# Fitting a minibinder to CPL1

The site on CPL1, a protein from Cryptococcus neoformans var. grubii serotype A, posed a problem of mixed chemistry. Nonpolar side chains, which favor burial, lay among charged groups, which are costly to strip of water unless they find partners.

Target sequence: APAGVDPPSKLQPRAPQPSRRMGATKRSKKIEPLKKKDYSSFLCPGGSVACPIPGDEVSPSSVEALEKSLNSLADWFKVGFECVELETELNSCGGCLALGSGQDCALIENARTTGCENGSCQVYSCFDGYVVSPDRTSCVKRGSTIPATPVTAVNVEEFVADDQLPFGQ

Starting binder, 68 residues: QLSYRDIIRLEDPKAYLITPDGQEVEAEYTVRGNYFRFRILEDVEIEGGSYYWYYDPDENELYLYIEQ

In silico complex, binder last:
């Protein structure tokens, strides 16, 4: 007899099909097979999708290798994943950066404030000298104005990406 | 029903994956910004299906259950 150890503490959590949840229409056999690459709807709570944890660098070759290697749940659990709300997450808007999709809205050049709306980056304001593009996805230099300001040594405040999330970030 | 936002607010829980046959597998769970990361420490064979998250506040344990 196995050590009968039904430690009550662990046992309870594992028998949790009390109400069959509404979606228990069948144990999900109607939805797409899990062997597709899209495990997002199964690994993360509703509204978020699973993105693999990126390595130290993301490059076209690492993206391609990762896409080809994530074919089973075991692969996903070994690589590790993050659950991201792609429609609103500022730093992974619209897709998983580790897989070469989506966009980090904080890295849009010359943007002072940005956000993620419905999976697309939106620019709300730009630094001086730039205006928000008509489709609100970028900052463009003022086309009709040559800066009259001396552009001597004043460079910069590099608000490089992730600089400090000045606002909007 | 544990939501994504509930999970990222947990303070350093112990995390486990529970397989359909009841095996407990220790997992690493960390939060980074608005993300949480989940990774298991052992190789296990898992087939897909449905799954759900459960948090036990008395023990500060986070579970991911996989059902067939």
């Amino acid at each position: 007899a196995p050590a009968g150890v039904d430690p009550p503490s662990k046992l309870q959590p594992r028998a949790p099909q009390p109400s069959r949840r509404m979606g228990a229409t069948k144990r999900s056999k109607k939805i797409e097979p899990l062997k597709k690459k899209d495990y997002s709807s199964f690994l993360c709570p509703g509204g978020s999708v699973a993105c693999p944890i990126p390595g130290d660098e993301v490059s076209p070759s690492s993206v391609e290798a990762l896409e080809k290697s994530l074919n089973s749940l075991a692969d996903w659990f070994k690589v590790g994943f993050e659950c991201v709300e792609l429609e609103t997450e500022l730093n992974s808007c619209g897709g998983c950066l580790a897989l070469g999709s989506g966009q980090d809205c904080a890295l849009i050049e010359n943007a002072r404030t940005t956000g993620c709306e419905n999976g697309s980056c939106q620019v709300y304001s730009c630094f001086d000298g730039y205006v928000v593009s008509p489709d609100r996805t970028s900052c463009v230099k003022r086309g009709s104005t040559i800066p009259a300001t001396p552009v001597t040594a004043v460079n910069v405040e590099e608000f490089v990406a992730d600089d400090q999330l000045p606002f909007g970030q | 029903q544990l939501s994504y936002r509930d999970i990222i607010r947990l303070e350093d829980p112990k995390a486990y994956l529970i397989t359909p046959d009841g095996q407990e597998v220790e997992a690493e769970y960390t939060v980074r910004g608005n993300y949480f990361r989940f990774r298991i420490l052992e190789d296990v064979e898992i087939e897909g299906g449905s799954y759900y998250w459960y948090y036990d506040p008395d023990e500060n344990e986070l579970y991911l259950y996989i059902e067939q």

All structures and binding changes were computed from modelled interfaces, not measured. Each variant was made from the working design, the best so far. Substituted positions always belong to the binder.

## 1. Positions 4 and 38

The starting design had no reliable pose, so its contacts were unknown. This variant combined Y to W at position 4, in the helix, with F to L at position 38, in strand 4. It was expected to bind about equally well and was not kept. Its placement remained uncertain.

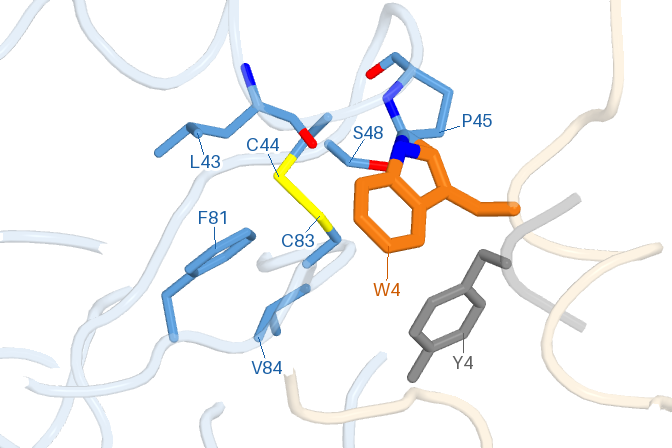
Y to W at position 4 (old side chain gray, new orange), with target P45, S48 and C83 in blue. Here and below, any dashes link polar atoms that lie close in one sampled model; the text follows the consensus of the predictions, so the two can differ.

## 2. Positions 39 and 40

R to M at position 39 and I to Y at position 40 altered strand 4 and the following loop. According to the model, the pair likely diminished binding, and it was dropped. No dependable pose explained why.

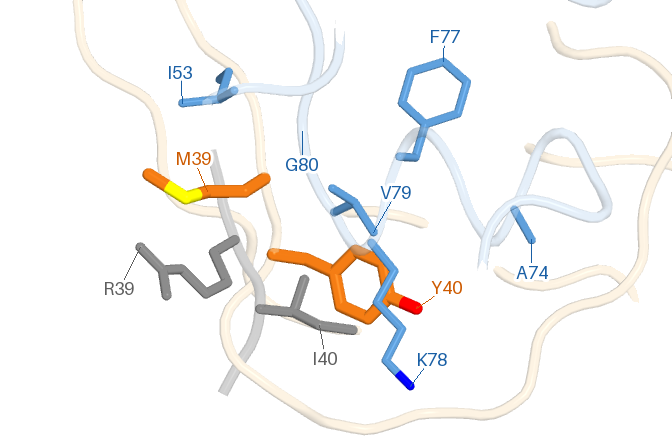
R to M at position 39 and I to Y at position 40, with target F77, K78 and V79.

## 3. Position 49

G to I at position 49 added a branched side chain to strand 5. With it, predicted binding stayed about the same and the pose remained unsettled. The starting design stood.

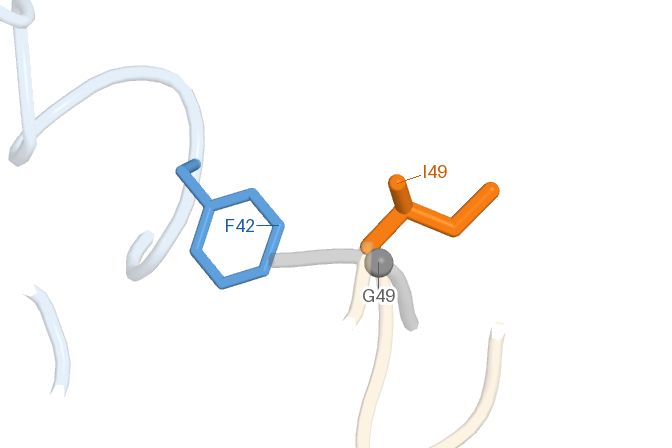
G to I at position 49 with target F42, the old binder overlaid on the new pose.

## 4. Positions 35 and 67

Y to R at position 35, in strand 4, accompanied E to Q at position 67, in strand 6. The variant was predicted to bind more tightly and became the working design.

A credible pose emerged, with binder R35 lying against target E82, V84 and E89 and forming a salt bridge to E82. Binder Q67 made no lasting contact. Charge pairing with this acidic patch was the likelier cause, although neither substitution was tested alone.

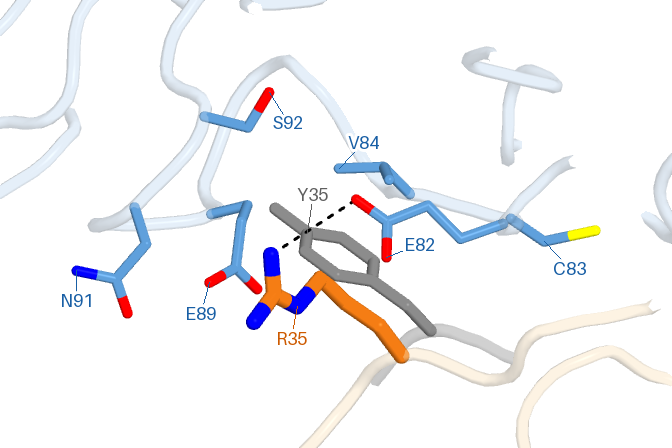
Y to R at position 35, with target E82, V84 and E89.

## 5. Position 46

I to V at position 46 shortened a loop residue that touched target L73 and F77. The model indicated that this likely enhanced binding, and it was kept. Valine retained both neighbors and added target A74, although binder Y51 lost a hydrogen bond to the backbone of target F42. The smaller side chain perhaps sat more comfortably against the target helix.

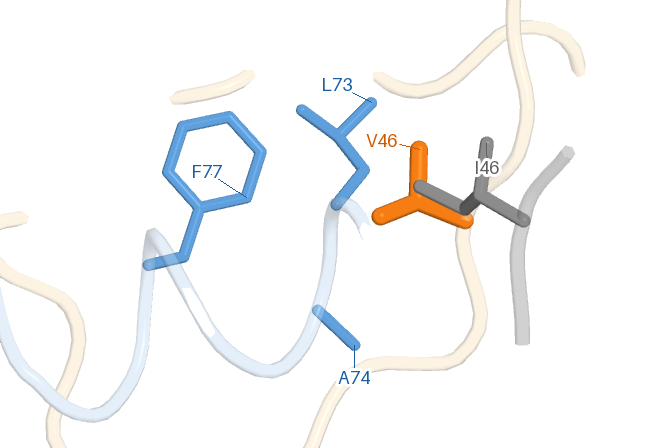
I to V at position 46, with target L73, A74 and F77.

## 6. Positions 17, 49, 50 and 53

This variant combined L to M at position 17, G to L at 49, S to Y at 50 and W to V at 53. Binder L17 had touched target F77, while W53 met target P45, F81 and the L43 backbone; the others lacked stable contacts. Once these were introduced, computed binding hardly changed, and none was kept.

In a shifted pose, binder M17 still touched target F77, while L49, Y50 and V53 found partners including target I31, F42 and L11, respectively. Binder Y4 lost packing, so gains and losses may have cancelled.

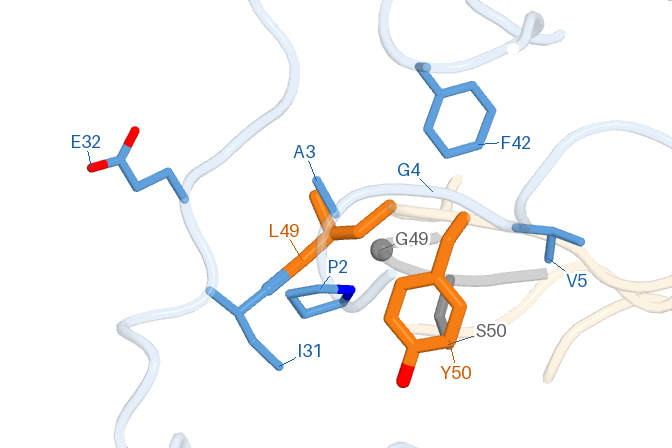
S to Y at position 50 and G to L at position 49, with target V5, I31 and F42, the old binder overlaid on the new pose.

## 7. Positions 24, 49, 51 and 52

E to I at position 24, in strand 2, joined G to V at 49, Y to I at 51 and Y to R at 52, in strand 5. Only Y51 had a consistent partner, target F42. The variant was expected to bind more tightly and was carried forward.

The binder moved, setting V49 against target I31, I51 against target F42 and L43, and R52 against target P16; I24 remained unengaged. Broader nonpolar packing plausibly helped, but no single substitution could be credited.

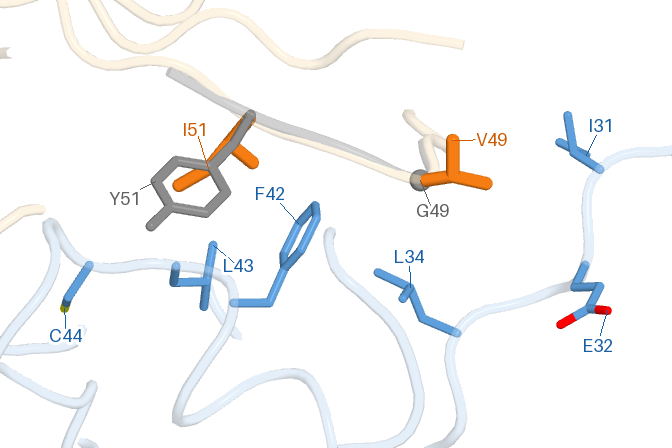
Y to I at position 51 and G to V at position 49, with target I31, F42 and L43, the old binder overlaid on the new pose.

## 8. Positions 35, 49, 51 and 52

R to Y at position 35, V to G at 49, I to Y at 51 and R to Y at 52 restored starting residues opposite the target's acidic patch, I31, F42, L43 and P16. By the model's account, this greatly diminished binding, and it was discarded.

The pose shifted, and binder Y35 offered target E82 a hydrogen bond in place of a salt bridge. Binder G49 merely grazed the target, though Y51 and Y52 found packing. Lost charge pairing may have contributed.

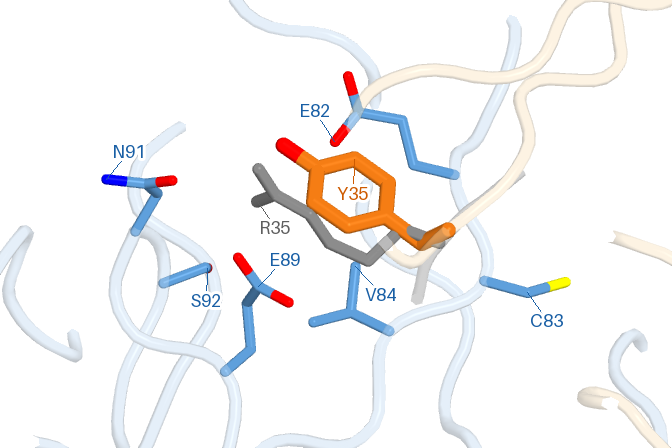
R to Y at position 35, with target E82, V84 and E89.

## 9. Positions 40 and 53

I to W at position 40 enlarged a loop residue that packed and shared a backbone hydrogen bond with target F77. W to L at position 53 removed the ring beside target P45 and F81. With both introduced, predicted binding weakened sharply, and neither was kept. No reliable pose survived, perhaps through crowding at 40, lost packing at 53, or both.

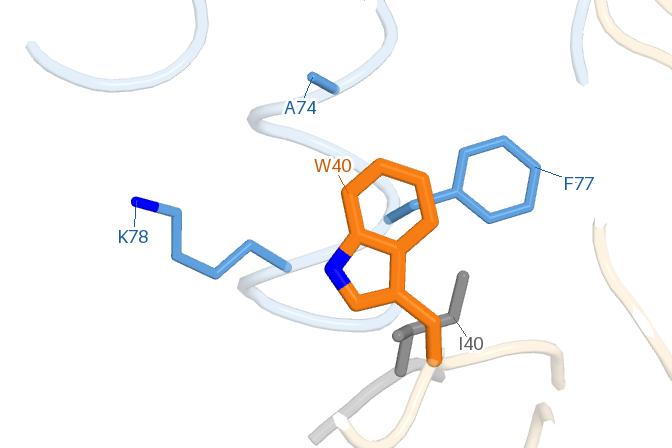
I to W at position 40, with target A74, F77 and K78, the old binder overlaid on the new pose.

## 10. Positions 49 and 59

V to Y at position 49 replaced a neighbor of target I31, while E to D at position 59 altered an unengaged loop residue. The variant was predicted to bind about as well and was set aside. Binder Y49 hydrogen-bonded to target K36, but R35 and R37 lost packing against target E82, possibly offsetting the gain.

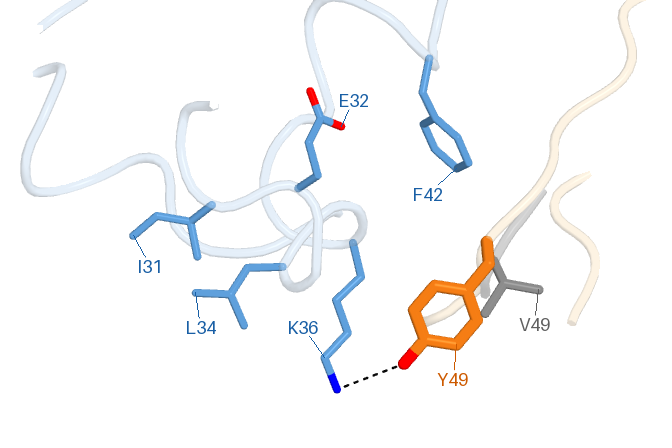
V to Y at position 49, with target I31 and K36.

## 11. Positions 4, 37, 38 and 65

The substitutions were Y to R at position 4, R to I at 37, F to H at 38 and Y to W at 65. Binder Y4 had touched target P45, S48, C83 and E85; R37 had paired with target E82; F38 had met target F77 and F81; and Y65 had met target P16. The model suggested greatly diminished binding, and the set was rejected. The pose became uncertain, plausibly because a salt bridge and nonpolar packing were disturbed together.

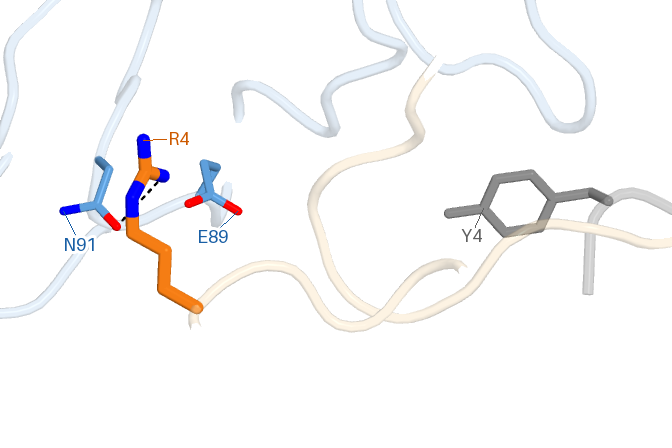
Y to R at position 4, with target E89 and N91, the old binder overlaid on the new pose.

## 12. Positions 46 and 61

V to I at position 46, by now touching only target F77, came with E to L at position 61, which lacked a stable partner. With these, modelled binding weakened, so the working design stood. Binder I46 reached target L73, A74 and F77, while L61 grazed target Q12. The result agreed with the earlier preference for valine, although position 61 or a lost salt bridge between binder R5 and target E85 could also have mattered.

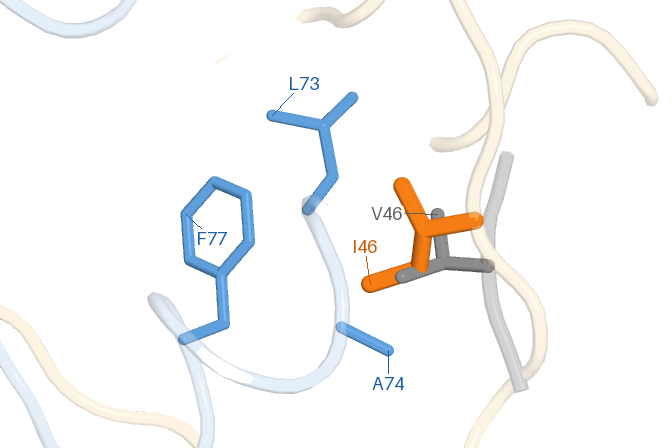
V to I at position 46, with target L73, A74 and F77.

## 13. Positions 37 and 47

R to E at position 37 reversed a charge paired with target E82, and E to F at position 47 changed a loop residue that brushed target L73. The variant was expected to bind far less tightly and was dropped. It had no trustworthy pose. Repulsion from target E82 was a plausible cause, though not an isolated one.

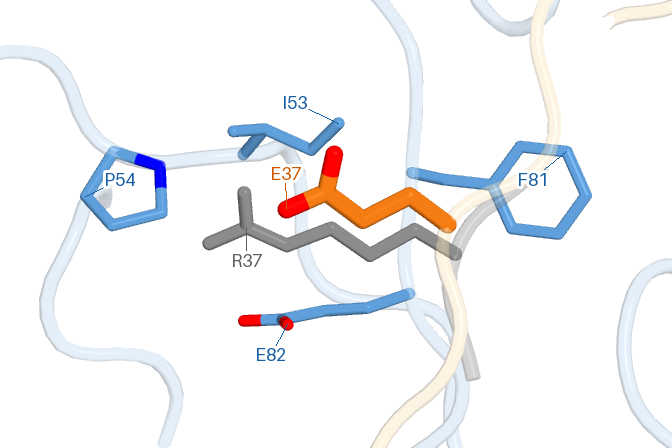
R to E at position 37, with target I53 and E82.

## 14. Positions 4 and 61

Y to L at position 4 replaced the ring against target P45, S48, C83 and E85, while E to R at position 61 changed an unengaged strand 6 residue. According to the model, the pair likely enhanced binding, and both were kept. Binder L4 retained those neighbors except P45, and R61 reached target P7. A better helix fit or the new contact might have been responsible.

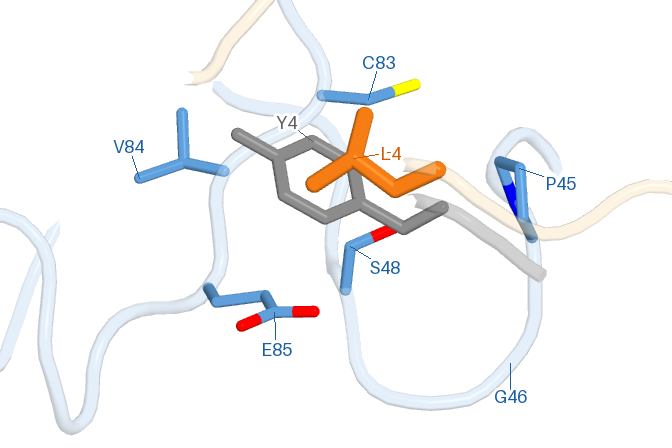
Y to L at position 4, with target S48, C83 and E85.

## 15. Positions 16 and 43

Y to I at position 16 changed a strand 1 residue without lasting contacts, and D to W at position 43 replaced a loop residue salt-bridged to target K78. With both present, predicted binding stayed about level, and neither was adopted. In a shifted pose, binder W43 lay against target A74, D75 and K78, perhaps trading charge pairing for comparable packing.

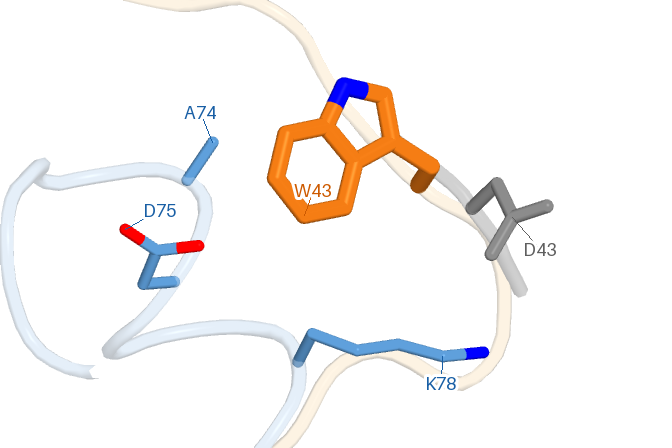
D to W at position 43, with target A74, D75 and K78.

## 16. Positions 4 and 61

L to I at position 4 altered the contact with target S48, C83 and E85, and R to Y at position 61 the contact with target P7. The variant was expected to bind about equally well and was not retained. Binder I4 lost target S48, and Y61 found no stable partner, suggesting that those contacts were dispensable or compensated elsewhere.

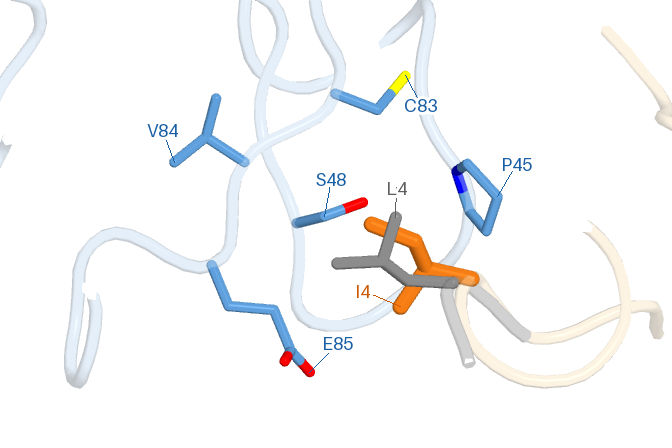
L to I at position 4, with target S48, C83 and E85.

## 17. Position 2

L to Q at position 2 placed a polar group where a loop residue skimmed target P45. The model indicated that this likely had no effect on binding, and leucine stayed. Glutamine's contact was equally faint, as suited a peripheral position.

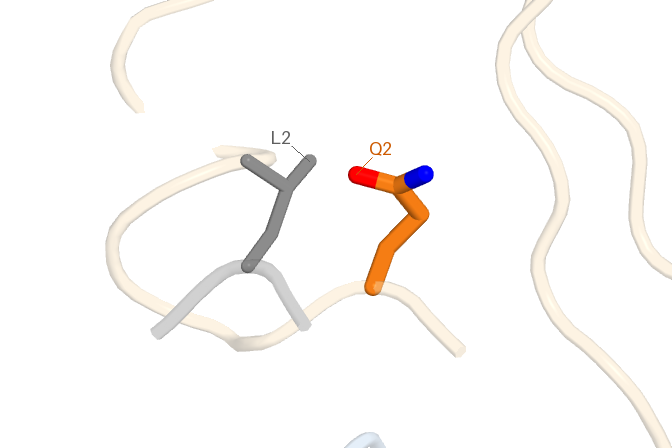
L to Q at position 2, with no target residue near enough to draw.

## What CPL1 asked of a binder

Variant 14 was the best overall, predicted to bind far better than the start and with a confidently modelled interface.

Final sequence: QLSLRDIIRLEDPKAYLITPDGQIVEAEYTVRGNRFRFRILEDVEVEGVSIRWYYDPDENRLYLYIQQ

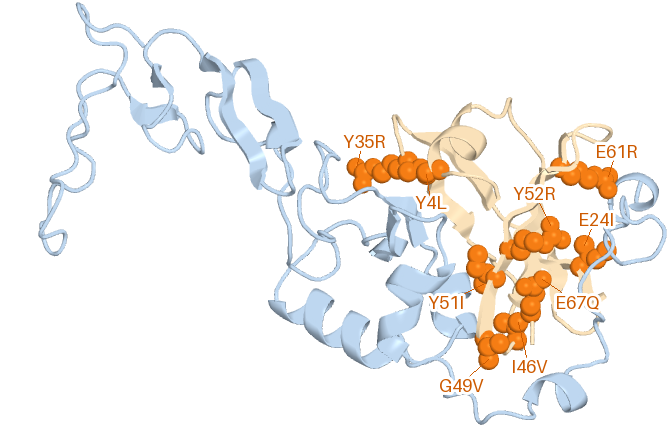
The final complex, with the target pale blue, the binder pale orange and side chains changed from the start as orange spheres.

The predictions favored a binder strand whose F36 and F38 paired backbones with target C83 and F81, with arginines at 35 and 37 facing the acidic patch around target E82. They also favored nonpolar cover for target F77 from binder L17, F38, I40, V44, V46, L64 and I66, with valine preferred over isoleucine at 46. Binder I51 and W53 extended that cover to target F42, L43, P45 and F81, and leucine or isoleucine served at position 4. Binder positions 2, 43 and 49 appeared more tolerant.

The predictions argued against removing the positive charge at 35 or 37, making 38 polar, placing a large aromatic at 40, or shrinking 53 without compensating contacts. Each warning came from combined substitutions, so the share of any single position remained an inference.